# Substitutions in a minibinder for a DUF3224 domain-containing protein

A phenylalanine on one strand of the target, a DUF3224 domain-containing protein, is the landmark of this site. The second helix of a 63-residue minibinder lies against it, as does the binder's tail, while the third helix follows a nearby target loop.

Target: MGRGTTATGTFELTSFQPEAIDEAPGAALGRVVITKVFTGDLAGESTVHMSSVMDVEGAPAAYVAVERFTGELAGRKGSFVFLHCAPGTAGEELAIRVVAGTGTDELAGITGSLDITRTEDGGHTYVLDYILG

Starting binder: QTLEEVFDSLNSIEKSLAIMAYRRIKEKIAELKAKGKKYTEEDEAENVAQFRRVLAKFRAMHY

The predicted pose of the binder on its target:
């Protein structure tokens, strides 16, 4: 049984809090804390701790982040951590993985990957492909 | 539509996303005026276009 289970739904950002800026010629580096509310197969909240790169126009260029989700996945309670790597702005360059060993309670042993899509109305849909332990 | 009007129309999350880009453009305008140069309608249109490009990139980010 090597195939995972698929979980889907939406999320909304509830806050976006840049905390530090490292200004230098060519790019600015930032630290950003983001909070989210998830609806659907993931039902709960998360906090993102992001390190970001902004270009000379102040536009996003790249980021990495760790994100702790707490709540339920398909009715199972627990928490786990997503790791984000976005070396550019294209969606296909974004990689989000569940960090092995971070699942708690009924989510102990979770692994997987997350895909995010922006909707026409500006919202976010997700597809989590996961395996429980 | 002016730069300030575009920024003021954003919701709070969008303002947080775009604040650094907005500040950079405002600083550019202040430097131009400090050198005694006129800030024209063409300058405003260019700055609004720049800000809209940045905002579009933030709106495309998946986070």
């Amino acid at each position: 049984m090597g195939r995972g289970t698929t979980a889907t739904g939406t999320f909304e950002l509830t806050s976006f809090q840049p905390e530090a800026i490292d200004e230098a010629p060519g790019a600015a580096l930032g630290r950003v804390v983001i909070t989210k509310v998830f609806t659907g197969d993931l039902a709960g909240e998360s906090t993102v701790h992001m390190s970001s790169v902004m270009d000379v126009e102040g536009a996003p260029a790249a980021y990495v982040a760790v994100e702790r989700f707490t709540g339920e996945l398909a009715g199972r309670k627990g928490s786990f951590v997503f790791l984000h790597c976005a070396p550019g702005t294209a969606g296909e360059e974004l990689a989000i993985r569940v960090v092995a060993g971070t699942g708690t309670d009924e989510l102990a042993g979770i692994t997987g990957s997350l895909d995010i899509t922006r909707t026409e109305d500006g919202g976010h849909t997700y597809v989590l492909d996961y395996i429980l332990g | 539509q002016t730069l300030e009007e575009v920024f003021d129309s954003l919701n709070s999350i969008e303002k947080s996303l775009a604040i650094m880009a907005y500040r950079r453009i405002k600083e550019k305008i202040a430097e131009l005026k400090a050198k005694g140069k006129k800030y024209t309608e063409e300058d405003e249109a260019e700055n609004v276009a720049q800000f809209r490009r940045v905002l579009a990139k933030f709106r495309a980010m998946h986070y």

All structures and outcomes here are computed rather than measured, and real binding may differ. Each step makes one substitution in the template, meaning the best design so far.

1. Following R24L, how does the binder compare with the starting template? Result: It is predicted to bind better. On helix 2, arginine forms a salt bridge with target E23 and hydrogen-bonds to the backbone of target D55 and V56. Leucine instead rests against target E57, while binder R23 takes over the bridge, a handover that may make the loss affordable. R24L is carried forward.

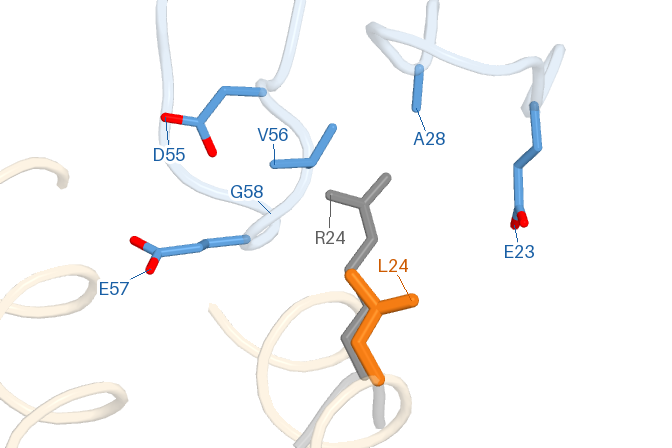
R24L near target E23, D55, V56 and E57, with the old side chain gray, the new one orange and target residues blue. Only one of the repeated predictions is pictured each time, with dashes for its possible hydrogen bonds; the discussion ignores those that don't recur across predictions.

2. What happens to affinity when A60Y is introduced? Result: Predicted affinity falls. This helix 3 alanine only grazes target R118, and tyrosine merely brushes target T89 and R118. The ring adds little to the interface, though the contacts do not explain why it hurts.

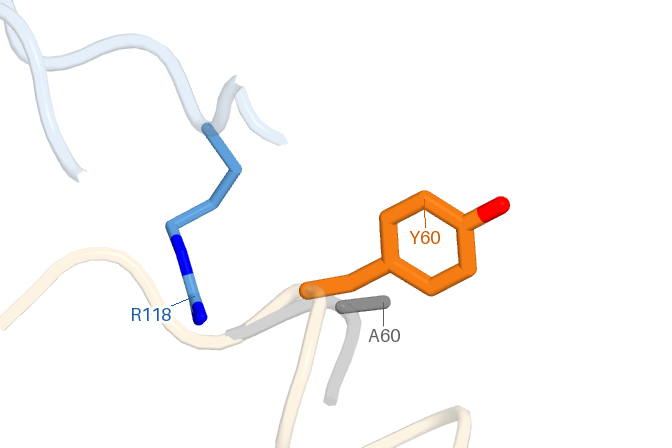
A60Y beside target R118.

3. Would A21Y disrupt binding? Result: Yes, modelled binding is severely disrupted. The helix 2 alanine sits against target G58, and with tyrosine the binder cannot be placed reliably. Glycine lets a helix approach closely, so there is probably no room for a ring.

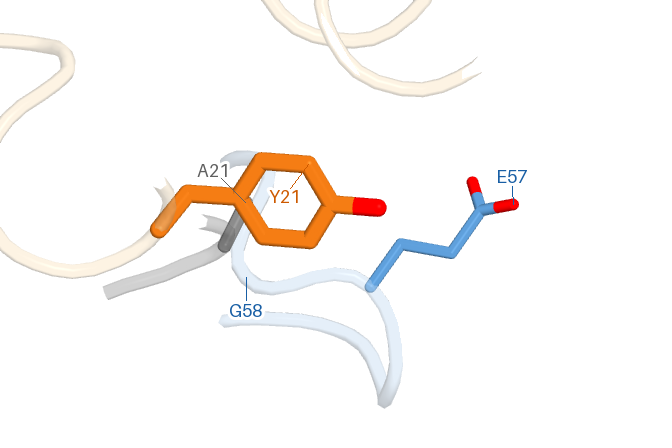
A21Y with target E57 and G58.

4. Does R59E leave binding better or worse than the template's? Result: Worse, by prediction. Either residue hydrogen-bonds to target R118 through the helix 3 backbone. Elsewhere, binder H62 gains a backbone hydrogen bond to target Y63, but binder R23 loses its bridge to target E23, which may account for the decline.

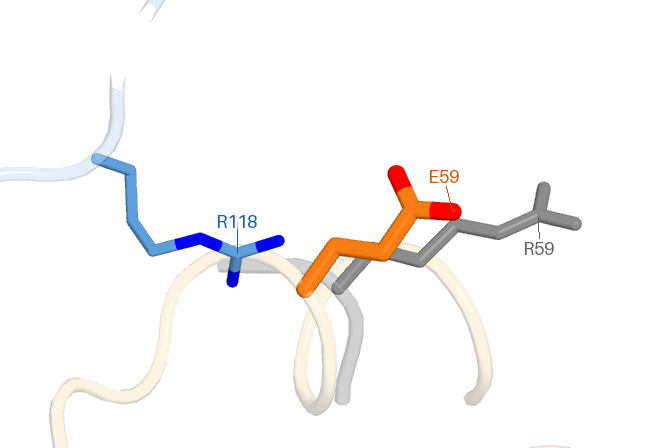
R59E next to target R118.

5. Should the R23S variant bind worse than the template? Result: Yes, it is expected to bind worse. The helix 2 arginine pairs with target E23, whereas serine, short and uncharged, finds no lasting partner. Binder Y63 also loses contact with target F16. The charge pair appears worth having, and R23 stays.

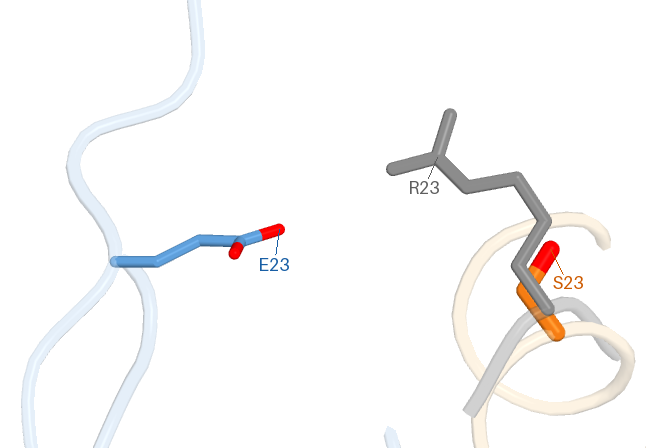
R23S with target E23.

6. Following M20L, how does the binder compare with the template? Result: It binds better in the model. Methionine on helix 2 touches target E23, A28 and M54. Leucine keeps M54 and trades the others for target I21 and G58. Its branched, less flexible side chain may fit this largely nonpolar patch more neatly, even though binder Y63 loses contact with target F16. M20L joins the template.

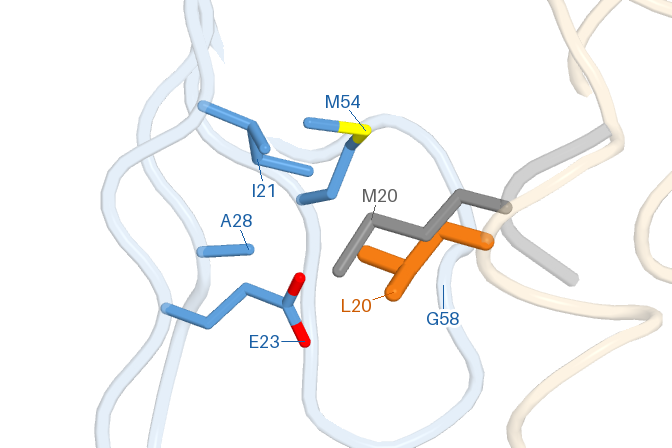
M20L among target I21, E23, A28, M54 and G58.

7. What does K57I do to affinity? Result: Computed affinity falls sharply. Lysine and isoleucine both lean on target P60 from helix 3, but binder I13 loses target F16 and binder F58 loses target A59. Replacing a flexible, charged side chain with a stiff, nonpolar one may shift how the helices sit.

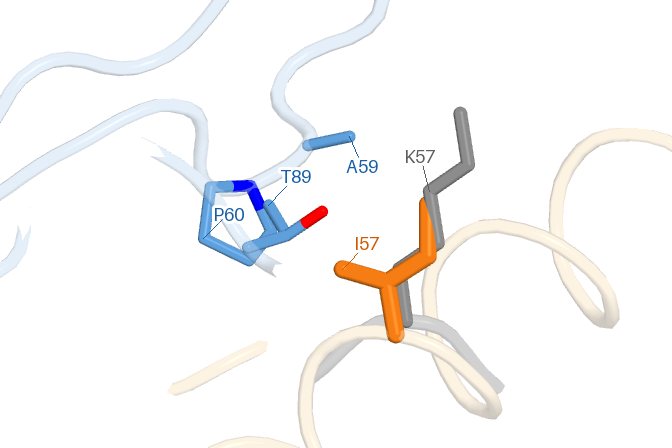
K57I near target A59, P60 and T89.

8. Would F58V disrupt binding? Result: No, it enhances predicted binding. On helix 3, phenylalanine covers target A59 and P60, and valine only P60. A few packing contacts go elsewhere, but binder K57 gains a salt bridge with target D55, and binder H62 gains hydrogen bonds with target Y63 and R118. Valine may let these neighbors settle into better positions. F58V is kept.

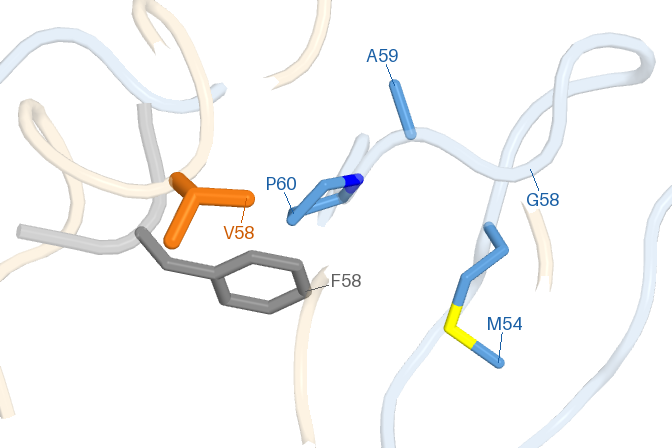
F58V with target M54, G58, A59 and P60.

9. Is binding better or worse with H62F? Result: Far worse, the model predicts. In the binder's tail, histidine lies against target G91, I116, T117 and R118 and hydrogen-bonds to the R118 backbone. Phenylalanine keeps that packing and adds target L94, but its ring cannot make the bond. Binder Y63 also parts from the target's own Y63. A large, wholly nonpolar ring seems to suit this spot poorly.

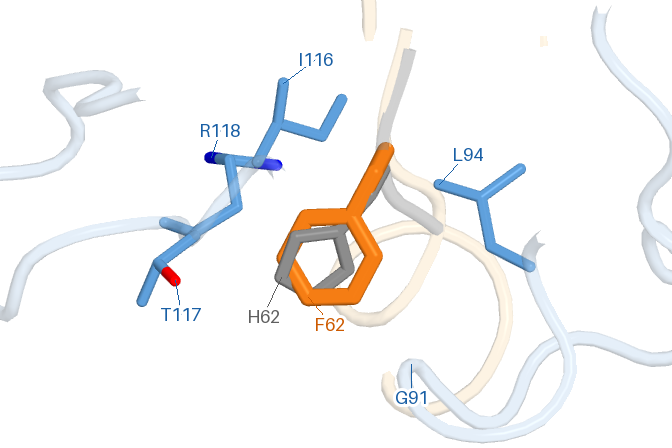
H62F among target G91, L94, I116, T117 and R118.

10. Should we expect V58L to bind worse than the template? Result: Yes, predicted binding is far worse. Leucine meets target P60 as valine does, but the bridge from binder K57 to target D55 disappears, and packing contacts shed in step 8 return. With phenylalanine also ranking below valine, extra bulk may prevent the arrangement that valine allows.

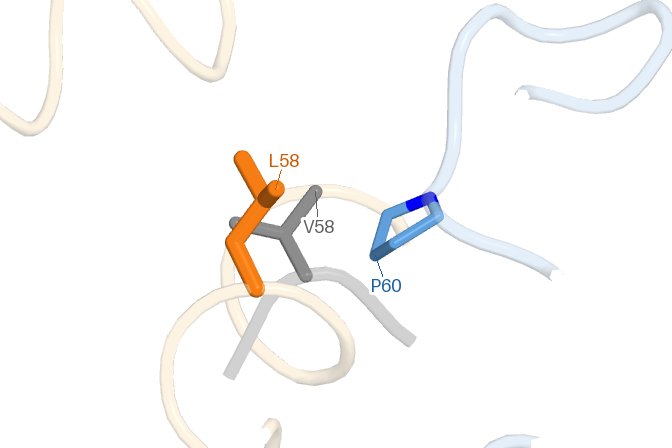
V58L against target P60.

11. Following Y63E, how does the binder compare with the template? Result: It is predicted to bind far worse. The binder's last residue nestles among target L13, F16, I34, M50 and Y63, with a backbone hydrogen bond to target K36. Glutamate keeps only target Y63, to which it hydrogen-bonds, and binder H62 lets go of target R118. A charge is probably costly in so greasy a pocket.

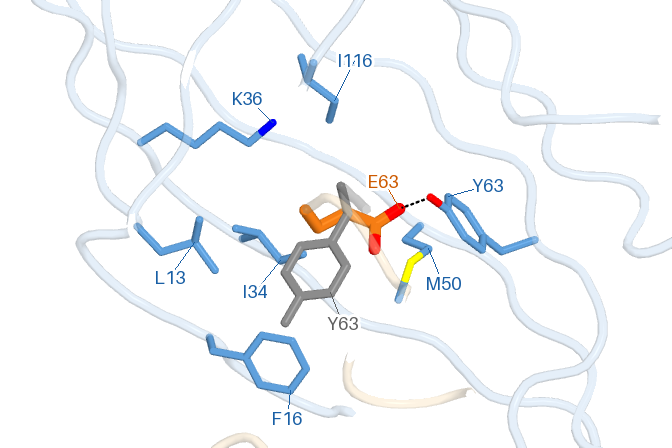
Y63E among target L13, F16, I34, K36, M50 and Y63.

12. What happens to affinity when L20N is introduced? Result: Modelled affinity drops steeply. Leucine presses on target M54 and G58, while asparagine only skims target A28 and G58, and the binder's tail loses contacts too. The two side chains are similar in size, which suggests that this position needs a nonpolar surface.

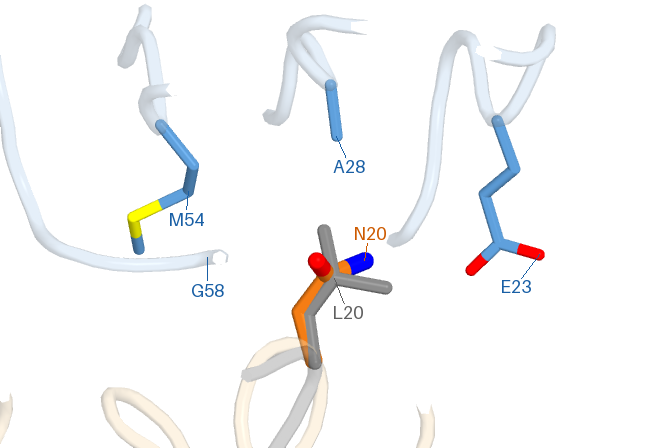
L20N near target A28, M54 and G58.

13. Would H62T disrupt binding? Result: No, predicted binding looks undisturbed. Threonine keeps the backbone hydrogen bond to target Y63 and still touches target I116 and R118, but gives up histidine's other contacts. The bond to the R118 backbone thus seems dispensable, so phenylalanine's problem may be bulk or lack of polarity. The template retains H62.

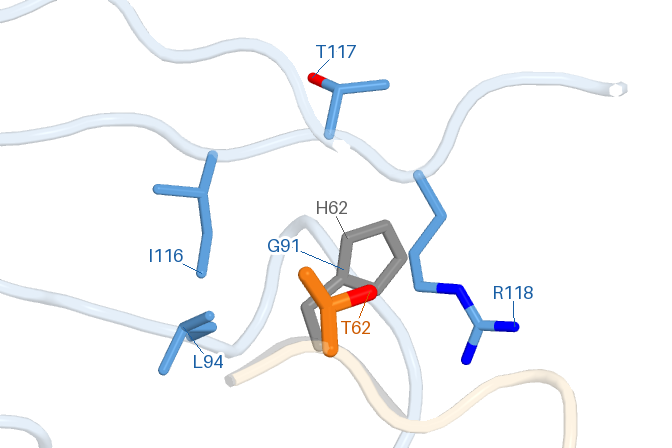
H62T with target G91, I116, T117 and R118.

14. Does A60L leave binding better or worse? Result: Neither; computed binding is about equal. Alanine and leucine both hardly reach target T89. This fringe position apparently tolerates leucine, though not tyrosine, and gains nothing from either. A60 stays.

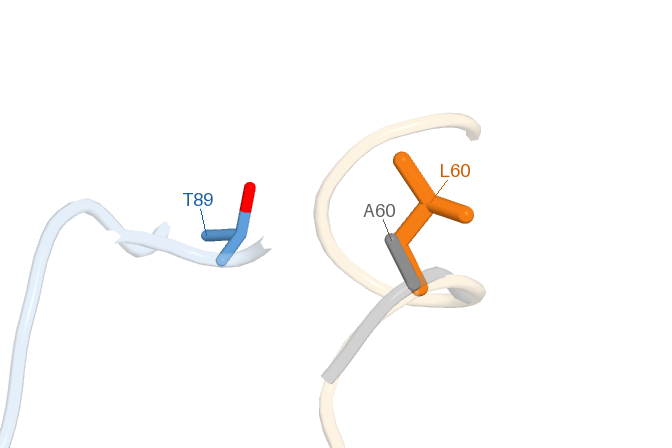
A60L beside target T89.

15. Should the V58G variant bind worse than the template? Result: Yes, far worse in the prediction. Glycine nearly loses valine's contact with target P60. Helix 2 picks up contacts, but binder H62 loses its hydrogen bonds and binder Y63 loses target L13. Glycine probably leaves a gap and loosens helix 3 just ahead of the tail.

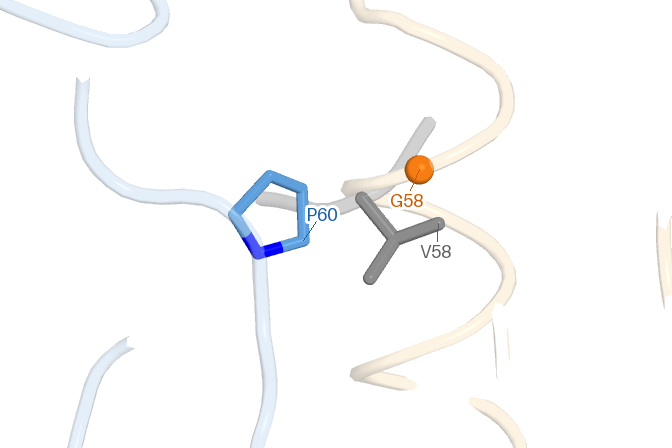
V58G next to target P60.

16. Following Y63M, how does the binder compare with the template? Result: It is expected to bind worse. Methionine holds on to target F16, I34 and M50 and the backbone bond to target K36, but misses target L13 and Y63. A flexible hydrophobic chain seems to suit the pocket better than glutamate, without filling it as a ring does.

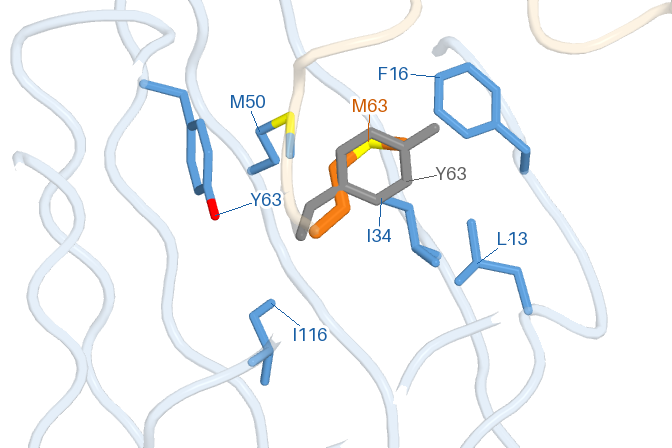
Y63M among target L13, F16, I34, M50 and Y63.

17. What does Y63F do to affinity? Result: Predicted affinity holds steady. Phenylalanine reproduces all of tyrosine's contacts, although binder M61 loses target Y63 and binder H62 loses its hydrogen bond to target R118. The ring, more than the hydroxyl, appears to be what the pocket needs. The template keeps tyrosine.

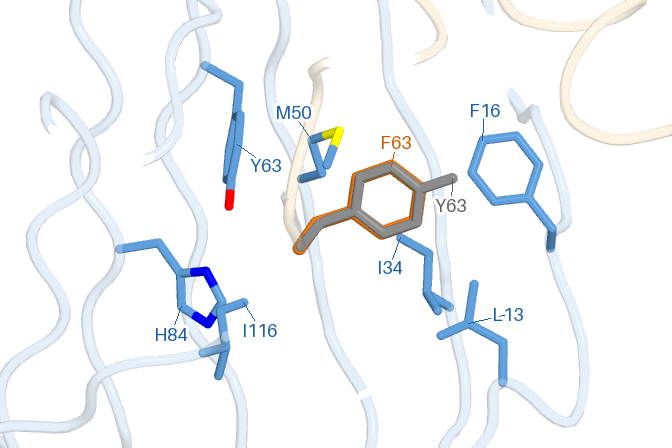
Y63F among target L13, F16, I34, M50, Y63 and H84.

The highest-ranked design combines R24L, M20L and F58V. Its interface is modelled with confidence, and it is predicted to bind far better than the start.

Final binder: QTLEEVFDSLNSIEKSLAILAYRLIKEKIAELKAKGKKYTEEDEAENVAQFRRVLAKVRAMHY

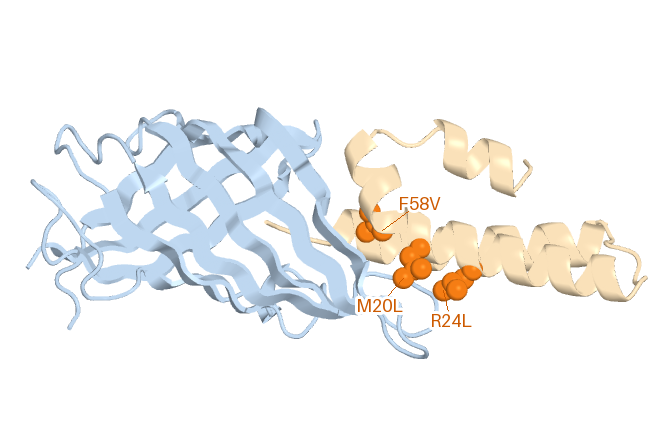
The whole final complex, with the target pale blue, the binder pale orange and side chains that differ from the start as orange spheres.

What does this target want from a binder? In the tail, the predictions favor an aromatic ring at position 63, set in the pocket around target F16, I34 and M50, and histidine or threonine at 62. On helix 2, they favor leucine at 20 against target M54, a small alanine at 21 facing target G58, arginine at 23 to pair with target E23, and leucine over arginine at 24. Binder I13, S16 and L17 cover target F16 but are untested. On helix 3, they favor valine at 58 against target P60, lysine at 57 within reach of target D55, and arginine over glutamate at 59.

The largest predicted penalties come from glutamate at binder position 63, asparagine at 20, tyrosine at 21, phenylalanine at 62, isoleucine at 57, and leucine or glycine at 58. Neither larger side chain tried at 60 brings a benefit.